Mutating a minibinder against a universal stress protein

The starting design is a 92-residue minibinder that lays a strand along a strand of its target, a universal stress protein from Pseudomonadota, and rests a helix on the surface alongside.

Target sequence: MFKHILVATDGSPVAAVATRTAVELAKACGAALTALHVIEPFHATAYGKFMLPSSEAVYLHHARLEAVRYLGDVEEAATVAGVTCTTSYEAGAPVHQVIEEAAQERHCDLIVVGSHGRRGLQRLLLGSVAQKLLLTATLPVLVCRAPHGTS

Starting binder sequence: ETLLELALKAAKEAIIEIDADGDILEAKLGKKAKPKDEEHKRNQKLGVKLHANVIAFLLAEERGNKKKRKKYAKKIKEILKKMEKELEEEEQ

Backbone model:
Amino acid sequence: MFKHILVATDGSPVAAVATRTAVELAKACGAALTALHVIEPFHATAYGKFMLPSSEAVYLHHARLEAVRYLGDVEEAATVAGVTCTTSYEAGAPVHQVIEEAAQERHCDLIVVGSHGRRGLQRLLLGSVAQKLLLTATLPVLVCRAPHGTS
Amino acid sequence: ETLLELALKAAKEAIIEIDADGDILEAKLGKKAKPKDEEHKRNQKLGVKLHANVIAFLLAEERGNKKKRKKYAKKIKEILKKMEKELEEEEQ
């Protein structure tokens, strides 16, 4: 069925739902899993707009530490389920394009994302990554919503 | 086997949204889908629905939810029958 699933994570609770879903599908299909985290360029972040360029090294150091932690959570979930998982973090923008390019390069046949990123938008709104994937993706995309009880 | 695989290849621009319980909220063609005519668009939409129901079936199977597994297996069978009818009508 599916042979290679890409799941993108930003460490949010919705990304955790996407991770569980992707791992379950990969187990059901006997598929390999790639976990991807995209590091935003320093100048595109709120911090980068207000700080000196010398802060970029500090930003990237912390961003890489966060990437390893987020990807470690996915890798652990995959290990528990007996799913083969490769982790990767990549710096770039726009985020949806980095995701699509990684999926194509790795010959993935499904992209799994959460409906939105960190802090909750209204349930009726998709996050910018999911919205842009709707417009641009050439692979199947599975968008996972958070459980009820979030307002 | 063969019809399922062909139908899934035909709908590569599928966008599927699910809730946390594994139920389908929405299944649609992505904006990059470029059907040649209304018949092709209709067939691509059937492929998108097939993708969504296969995903829901696999999740139900993995989660041990026999009721949802049966529900989505039935929907997959209905979609495949509809696709077979469309192919037979086209050949006539």

In the binder's first strand, Ala14, Ile16 and Ile18 form backbone hydrogen bonds with the target's Val141, Val143 and Arg145. Ile16 and Ile18 also cover target Leu142, while the alternating side chains face the other way: Ile15 meets target Leu134 and Val141, and Glu17 forms a salt bridge with target Arg145. Nearby, binder Lys28, Lys31 and Lys32 lie against the end of a target helix, from Leu134 to Thr136.

The binder's second helix sets His51, Val54, Ile55, Leu58 and Leu59 on a largely nonpolar patch that includes the target's Met1, Phe2, Leu25 and Leu142. Farther along that helix, Glu62 and Arg63 pair with target Lys27 and Glu24, respectively.

Every structure here, and every effect on binding, comes from computation rather than experiment. Each round mutates the parent sequence, meaning the best design so far, and is judged against it.

1. A10F, in the binder's first helix, outperforms the starting design in silico. Neither alanine nor phenylalanine keeps a steady contact with the target here. Elsewhere, binder Lys32 gains a contact with target Thr138, and binder Leu58 with target Phe2. The larger ring may adjust the binder's own packing and hence its seating, though that is an inference. A10F enters the parent sequence.

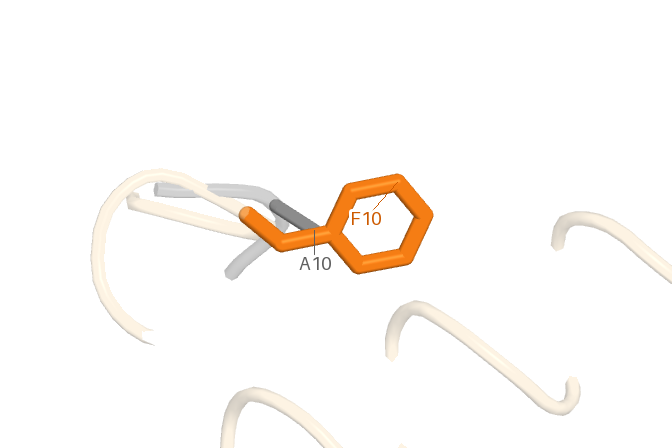
The A10F site, with the old side chain in gray and the new one in orange; target residues are blue in these close-ups, but none is near enough to appear here. Only one of the repeated predictions is pictured each time, with dashes for its possible hydrogen bonds; the description keeps to bonds found in a majority of the models.

2. K82E leaves the ranking about where it was. The position lies in the third helix and has no lasting contact with the target as either lysine or glutamate, which probably explains why reversing its charge matters so little. The parent sequence keeps Lys82.

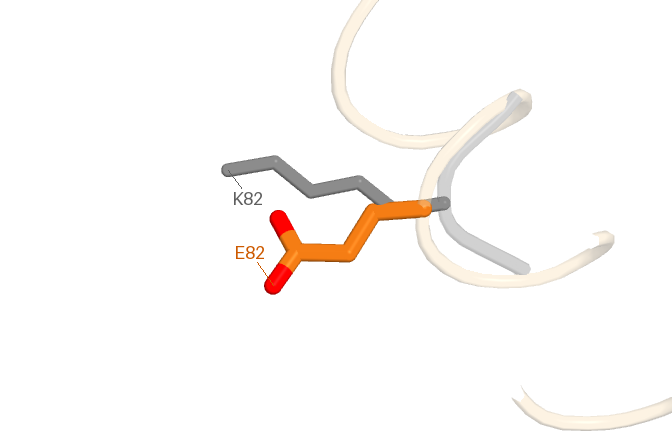
The K82E site, with no target residue close enough to be drawn.

3. K12D, A14F and I15S together rank far worse and are dropped. In the parent sequence, Lys12 grazes target Thr138 through Pro140, Ala14 hydrogen-bonds to target Val141, and Ile15 lies on target Leu134 and Val141. The variant cannot be placed reliably on the target, so it offers no new contacts to read. Serine would remove nonpolar bulk from the pairing strand, a plausible cost, but its effect cannot be separated from those of the other mutations.

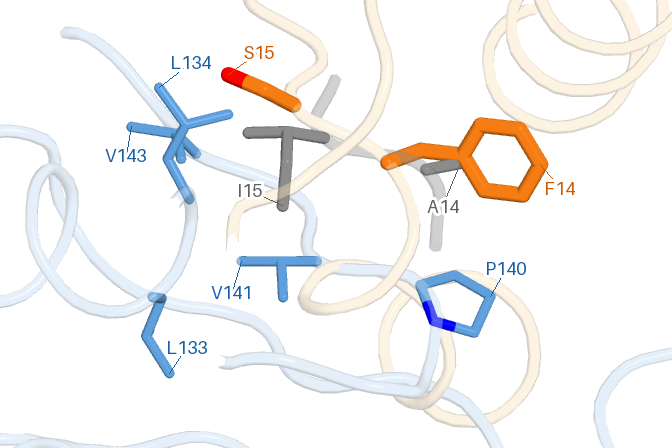
A14F and I15S, superimposed on the parent's pose, with target Leu133, Leu134, Pro140, Val141 and Val143.

4. With K31W, K32D and L59N, the design underperforms by a wide margin in silico. Binder Lys31 had made a backbone hydrogen bond to target Leu134 and touched Leu135, Lys32 had rested on target Thr136 and Thr138, and Leu59 had covered target Thr21 and Leu25. No convincing complex is predicted afterward. Reshaping the loop while putting a polar amide on the helix's nonpolar face may disturb both regions at once. None of these mutations is kept.

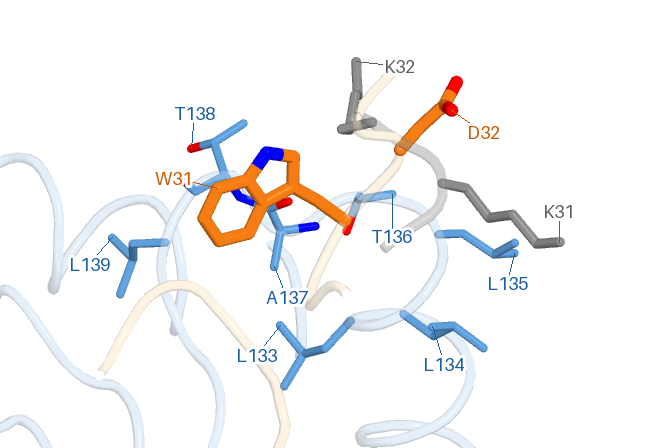
K31W and K32D, laid onto the parent's pose beside the target stretch from Leu133 to Leu139.

5. N43S is far inferior by the score. Asn43, in the second helix, has no steady partner on the target, whereas Ser43 touches target Lys49 and Phe50, outside the original site, and binder Val54 loses target Met1. This suggests that the modelled complex has rearranged, but the contacts do not explain so large a penalty. Asn43 stays.

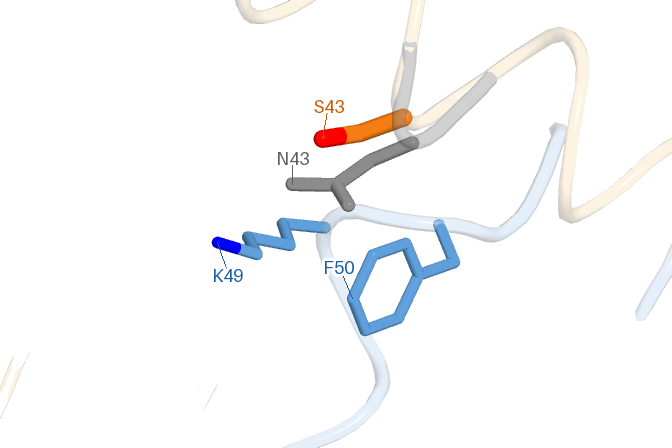
N43S with target Lys49 and Phe50, the parent binder superimposed on the new pose.

6. I16V ranks far worse than the parent sequence. Valine retains the backbone hydrogen bonds to target Val141 and Val143 and still touches Leu142, but binder Leu58 loses its contacts with target Phe2 and Cys29. Both side chains are beta-branched and suit a strand, so the likely difference is volume. Isoleucine's extra carbon may fill the space where the binder's strand and helix close around the target. Ile16 is retained.

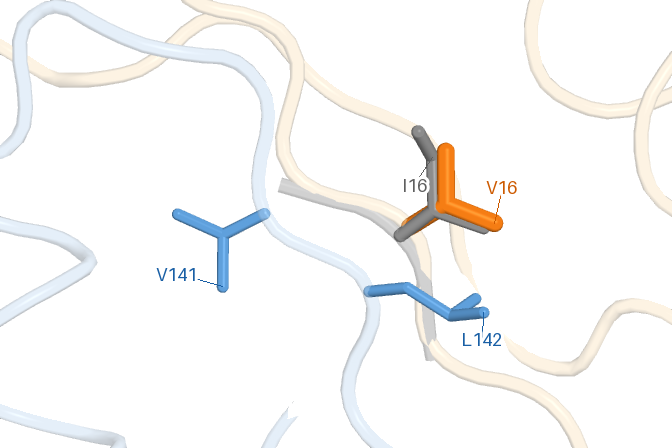
I16V beside target Val141 and Leu142.

7. The combination of L6R, K45E and M83I is superior by the score. These positions sit in the first, second and third helices, respectively, and none holds a steady contact with the target before or after. The interface therefore does not explain the gain. A change in the binder's own packing or surface charge is possible, and no single mutation can take the credit. All three join A10F in the parent sequence.

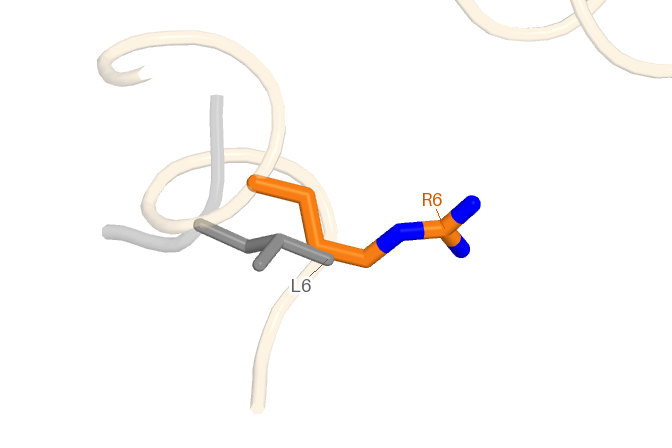
The L6R site, where no target residue lies near enough to be shown.

8. E17R, E62D and R63T underperform heavily in silico and are discarded. Each replaces a residue in a salt bridge: binder Glu17 with target Arg145, Glu62 with target Lys27, and Arg63 with target Glu24. The variant has no dependable placement. Arg17 would face a like charge, aspartate has less reach than glutamate, and threonine is short and neutral, so poorer charge matching is a reasonable guess, although the share of each mutation is unknown.

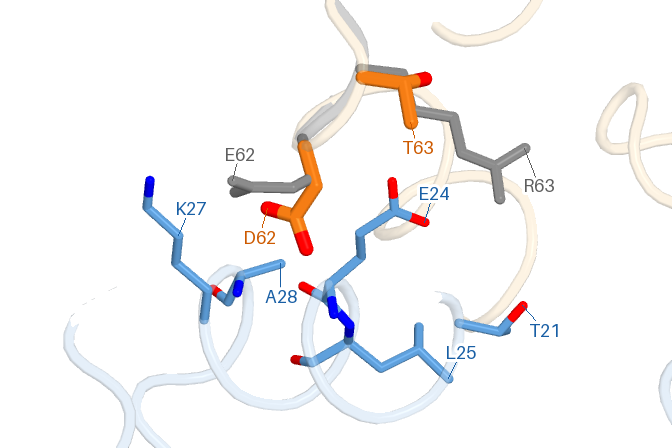
E62D and R63T, overlaid on the parent's pose, with target Thr21, Glu24, Leu25, Lys27 and Ala28.

9. L4A, A14P and G30V rank worse as a set. Shortening binder Leu4 removes its contact with target Met1, which binder Leu8 and His51 now touch. Pro14 meets target Pro140 and keeps the hydrogen bond to Val141, presumably through its carbonyl, since proline has no amide hydrogen. Where Gly30 only brushed target Leu134, Val30 lies against Leu135, Thr136 and Ala137. Meanwhile binder Lys32 loses target Thr136 and Thr138, and His51 loses target Pro140. The new side chains seem to displace existing contacts as they make their own, and the parent sequence stands.

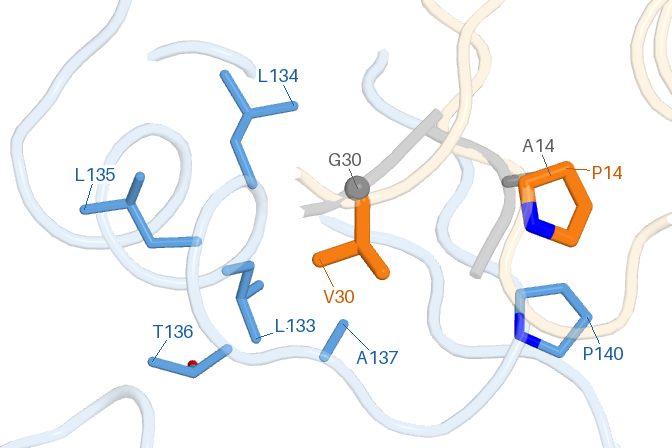
G30V and A14P with target Leu133 through Ala137 and Pro140.

10. I55L comes out about level with the parent sequence. From the second helix, leucine reaches the same target residues as isoleucine: Phe2, Leu25 and Leu142. This patch appears to accept either branching pattern in a nonpolar side chain of this size. With no clear gain, Ile55 remains.

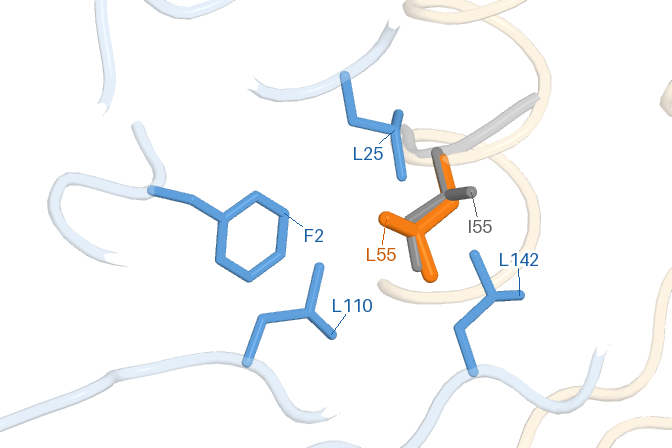
I55L among target Phe2, Leu25, Leu110 and Leu142.

11. K28E makes no appreciable difference to the score and is not adopted. Lys28, on the second strand, leans on target Leu134, while glutamate only skims it; elsewhere binder Leu8 picks up target Met1. Either the lysine's contact is worth little, or the added contact offsets its loss.

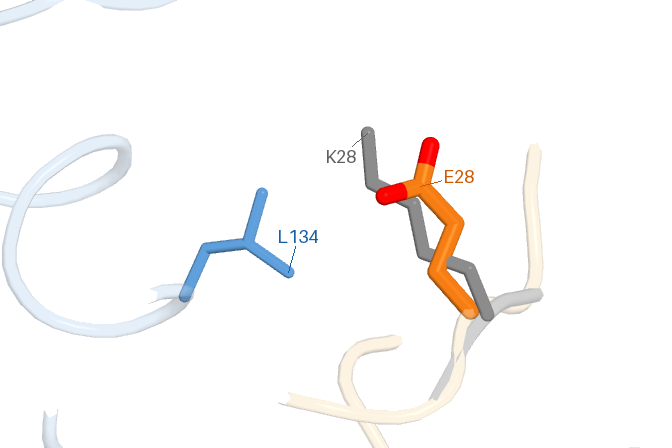
K28E next to target Leu134.

12. K12M, I15L and K32L prove greatly inferior by the score. The light touch of binder Lys12 on the target loop, the packing of Ile15 on target Leu134 and Val141, and that of Lys32 on target Thr136 and Thr138 give way to a complex too uncertain to interpret. Leucine favors strands less than isoleucine does, and replacing the lysines makes the loops greasier. Either could contribute, and the set is rejected.

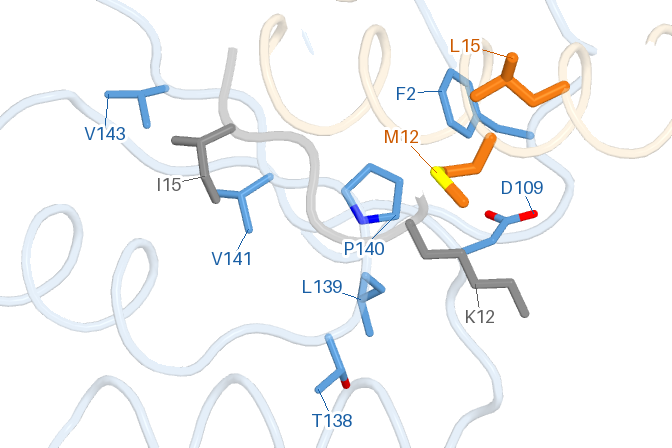
I15L and K12M, placed on the parent's pose, with target residues including Thr138 through Val141 and Val143.

13. A20T, L59Y and E62V rank far below the parent sequence, which is retained. Thr20 keeps target Pro147 and adds target Val17. Tyr59 still touches target Thr21 but trades Leu25 for Glu24, and binder Arg63 no longer packs against that glutamate. Val62 stays against target Glu24 and Lys27 without the salt bridge. The tyrosine may uncover a nonpolar spot while crowding Arg63, and valine is a poor helix former, but the round isolates neither effect.

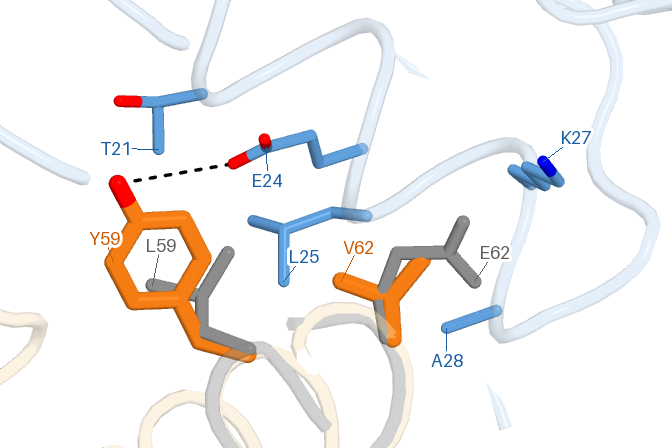
E62V and L59Y facing target Thr21, Glu24, Leu25, Lys27 and Ala28.

14. I15K, E17K and E45I sharply underperform in silico. The prediction settles on no trustworthy arrangement. In the parent's pose, Lys15 would bring a charge to the nonpolar target residues Leu134 and Val141, and Lys17 would turn the salt bridge with target Arg145 into a repulsion. Binder Glu45 had no steady target contact, so the strand mutations are the likelier causes. None is carried forward.

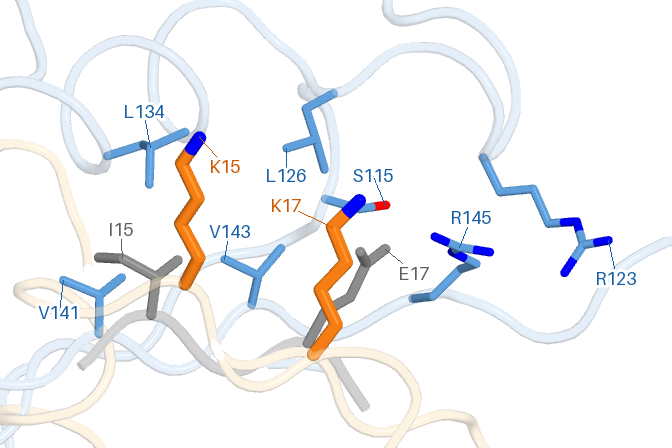
E17K and I15K, superimposed on the parent's pose, with target residues including Leu134, Val141, Val143 and Arg145.

15. E62R roughly ties with the parent sequence. Arginine still lies against target Glu24 and Lys27, but the salt bridge to Lys27 is gone. That bridge thus looks dispensable when a long side chain preserves the packing, and its loss alone is unlikely to explain rounds 8 and 13. Glu62 is kept.

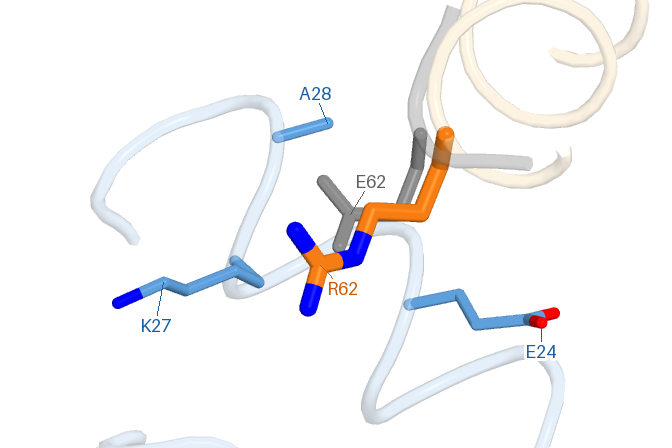
E62R alongside target Glu24, Lys27 and Ala28.

16. A14I ranks about the same and is not taken up. Ile14 preserves the backbone hydrogen bond to target Val141 and adds packing on Pro140, while binder Leu8 gains target Met1. In exchange, binder His51, Lys32 and Leu58 lose target Pro140, Thr138 and Cys29, respectively. As with proline in round 9, a larger residue here seems to take over Pro140 from His51, and in this case the gains and losses apparently cancel.

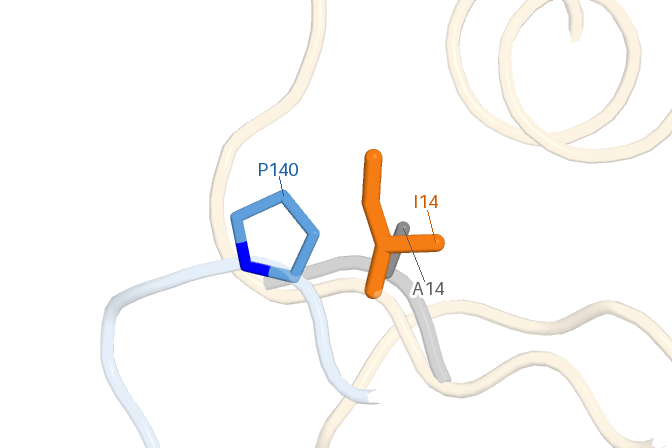
A14I beside target Pro140.

The best design overall is the one from round 7, carrying L6R, A10F, K45E and M83I. It ranks far better than the start and has a confidently predicted interface, although none of its mutated residues steadily touches the target.

Final binder sequence: ETLLERALKFAKEAIIEIDADGDILEAKLGKKAKPKDEEHKRNQELGVKLHANVIAFLLAEERGNKKKRKKYAKKIKEILKKIEKELEEEEQ

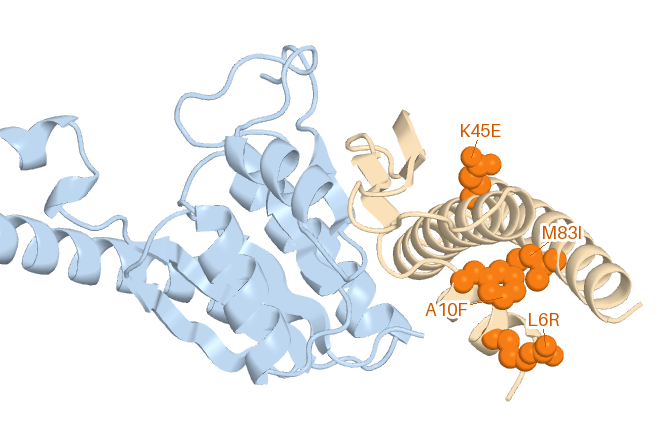
The whole final complex, with the target in pale blue, the binder in pale orange and the side chains that differ from the start as orange spheres.

For this target, the predictions favor a binder strand paired with the target backbone from Val141 to Arg145, with isoleucines at binder positions 15, 16 and 18. The clearest evidence is at position 16, where even valine is costly. Ile15 and the acidic Glu17, which faces target Arg145, are changed only in combinations, all of which fare badly, and Ile18 is untested. Position 14 contributes through its backbone and accepts alanine or isoleucine.

Beside the strand, the predictions favor a helix with an aliphatic face over target Phe2, Leu25 and Leu142: isoleucine or leucine at binder position 55, with leucines at 58 and 59 in the best design. At its polar edge, position 62 accepts a long side chain of either charge, while Arg63 opposite target Glu24 seems worth keeping, as does the Lys31 and Lys32 loop.

The changes to avoid are shortening Ile16 and putting serine at position 43 and, on the weaker evidence of combined mutations, polar residues at 15 or 59 and a positive charge at 17. Added contacts alone do not assure better predicted binding. The gains here come from leaving the contacting residues in place and changing the helical positions around them.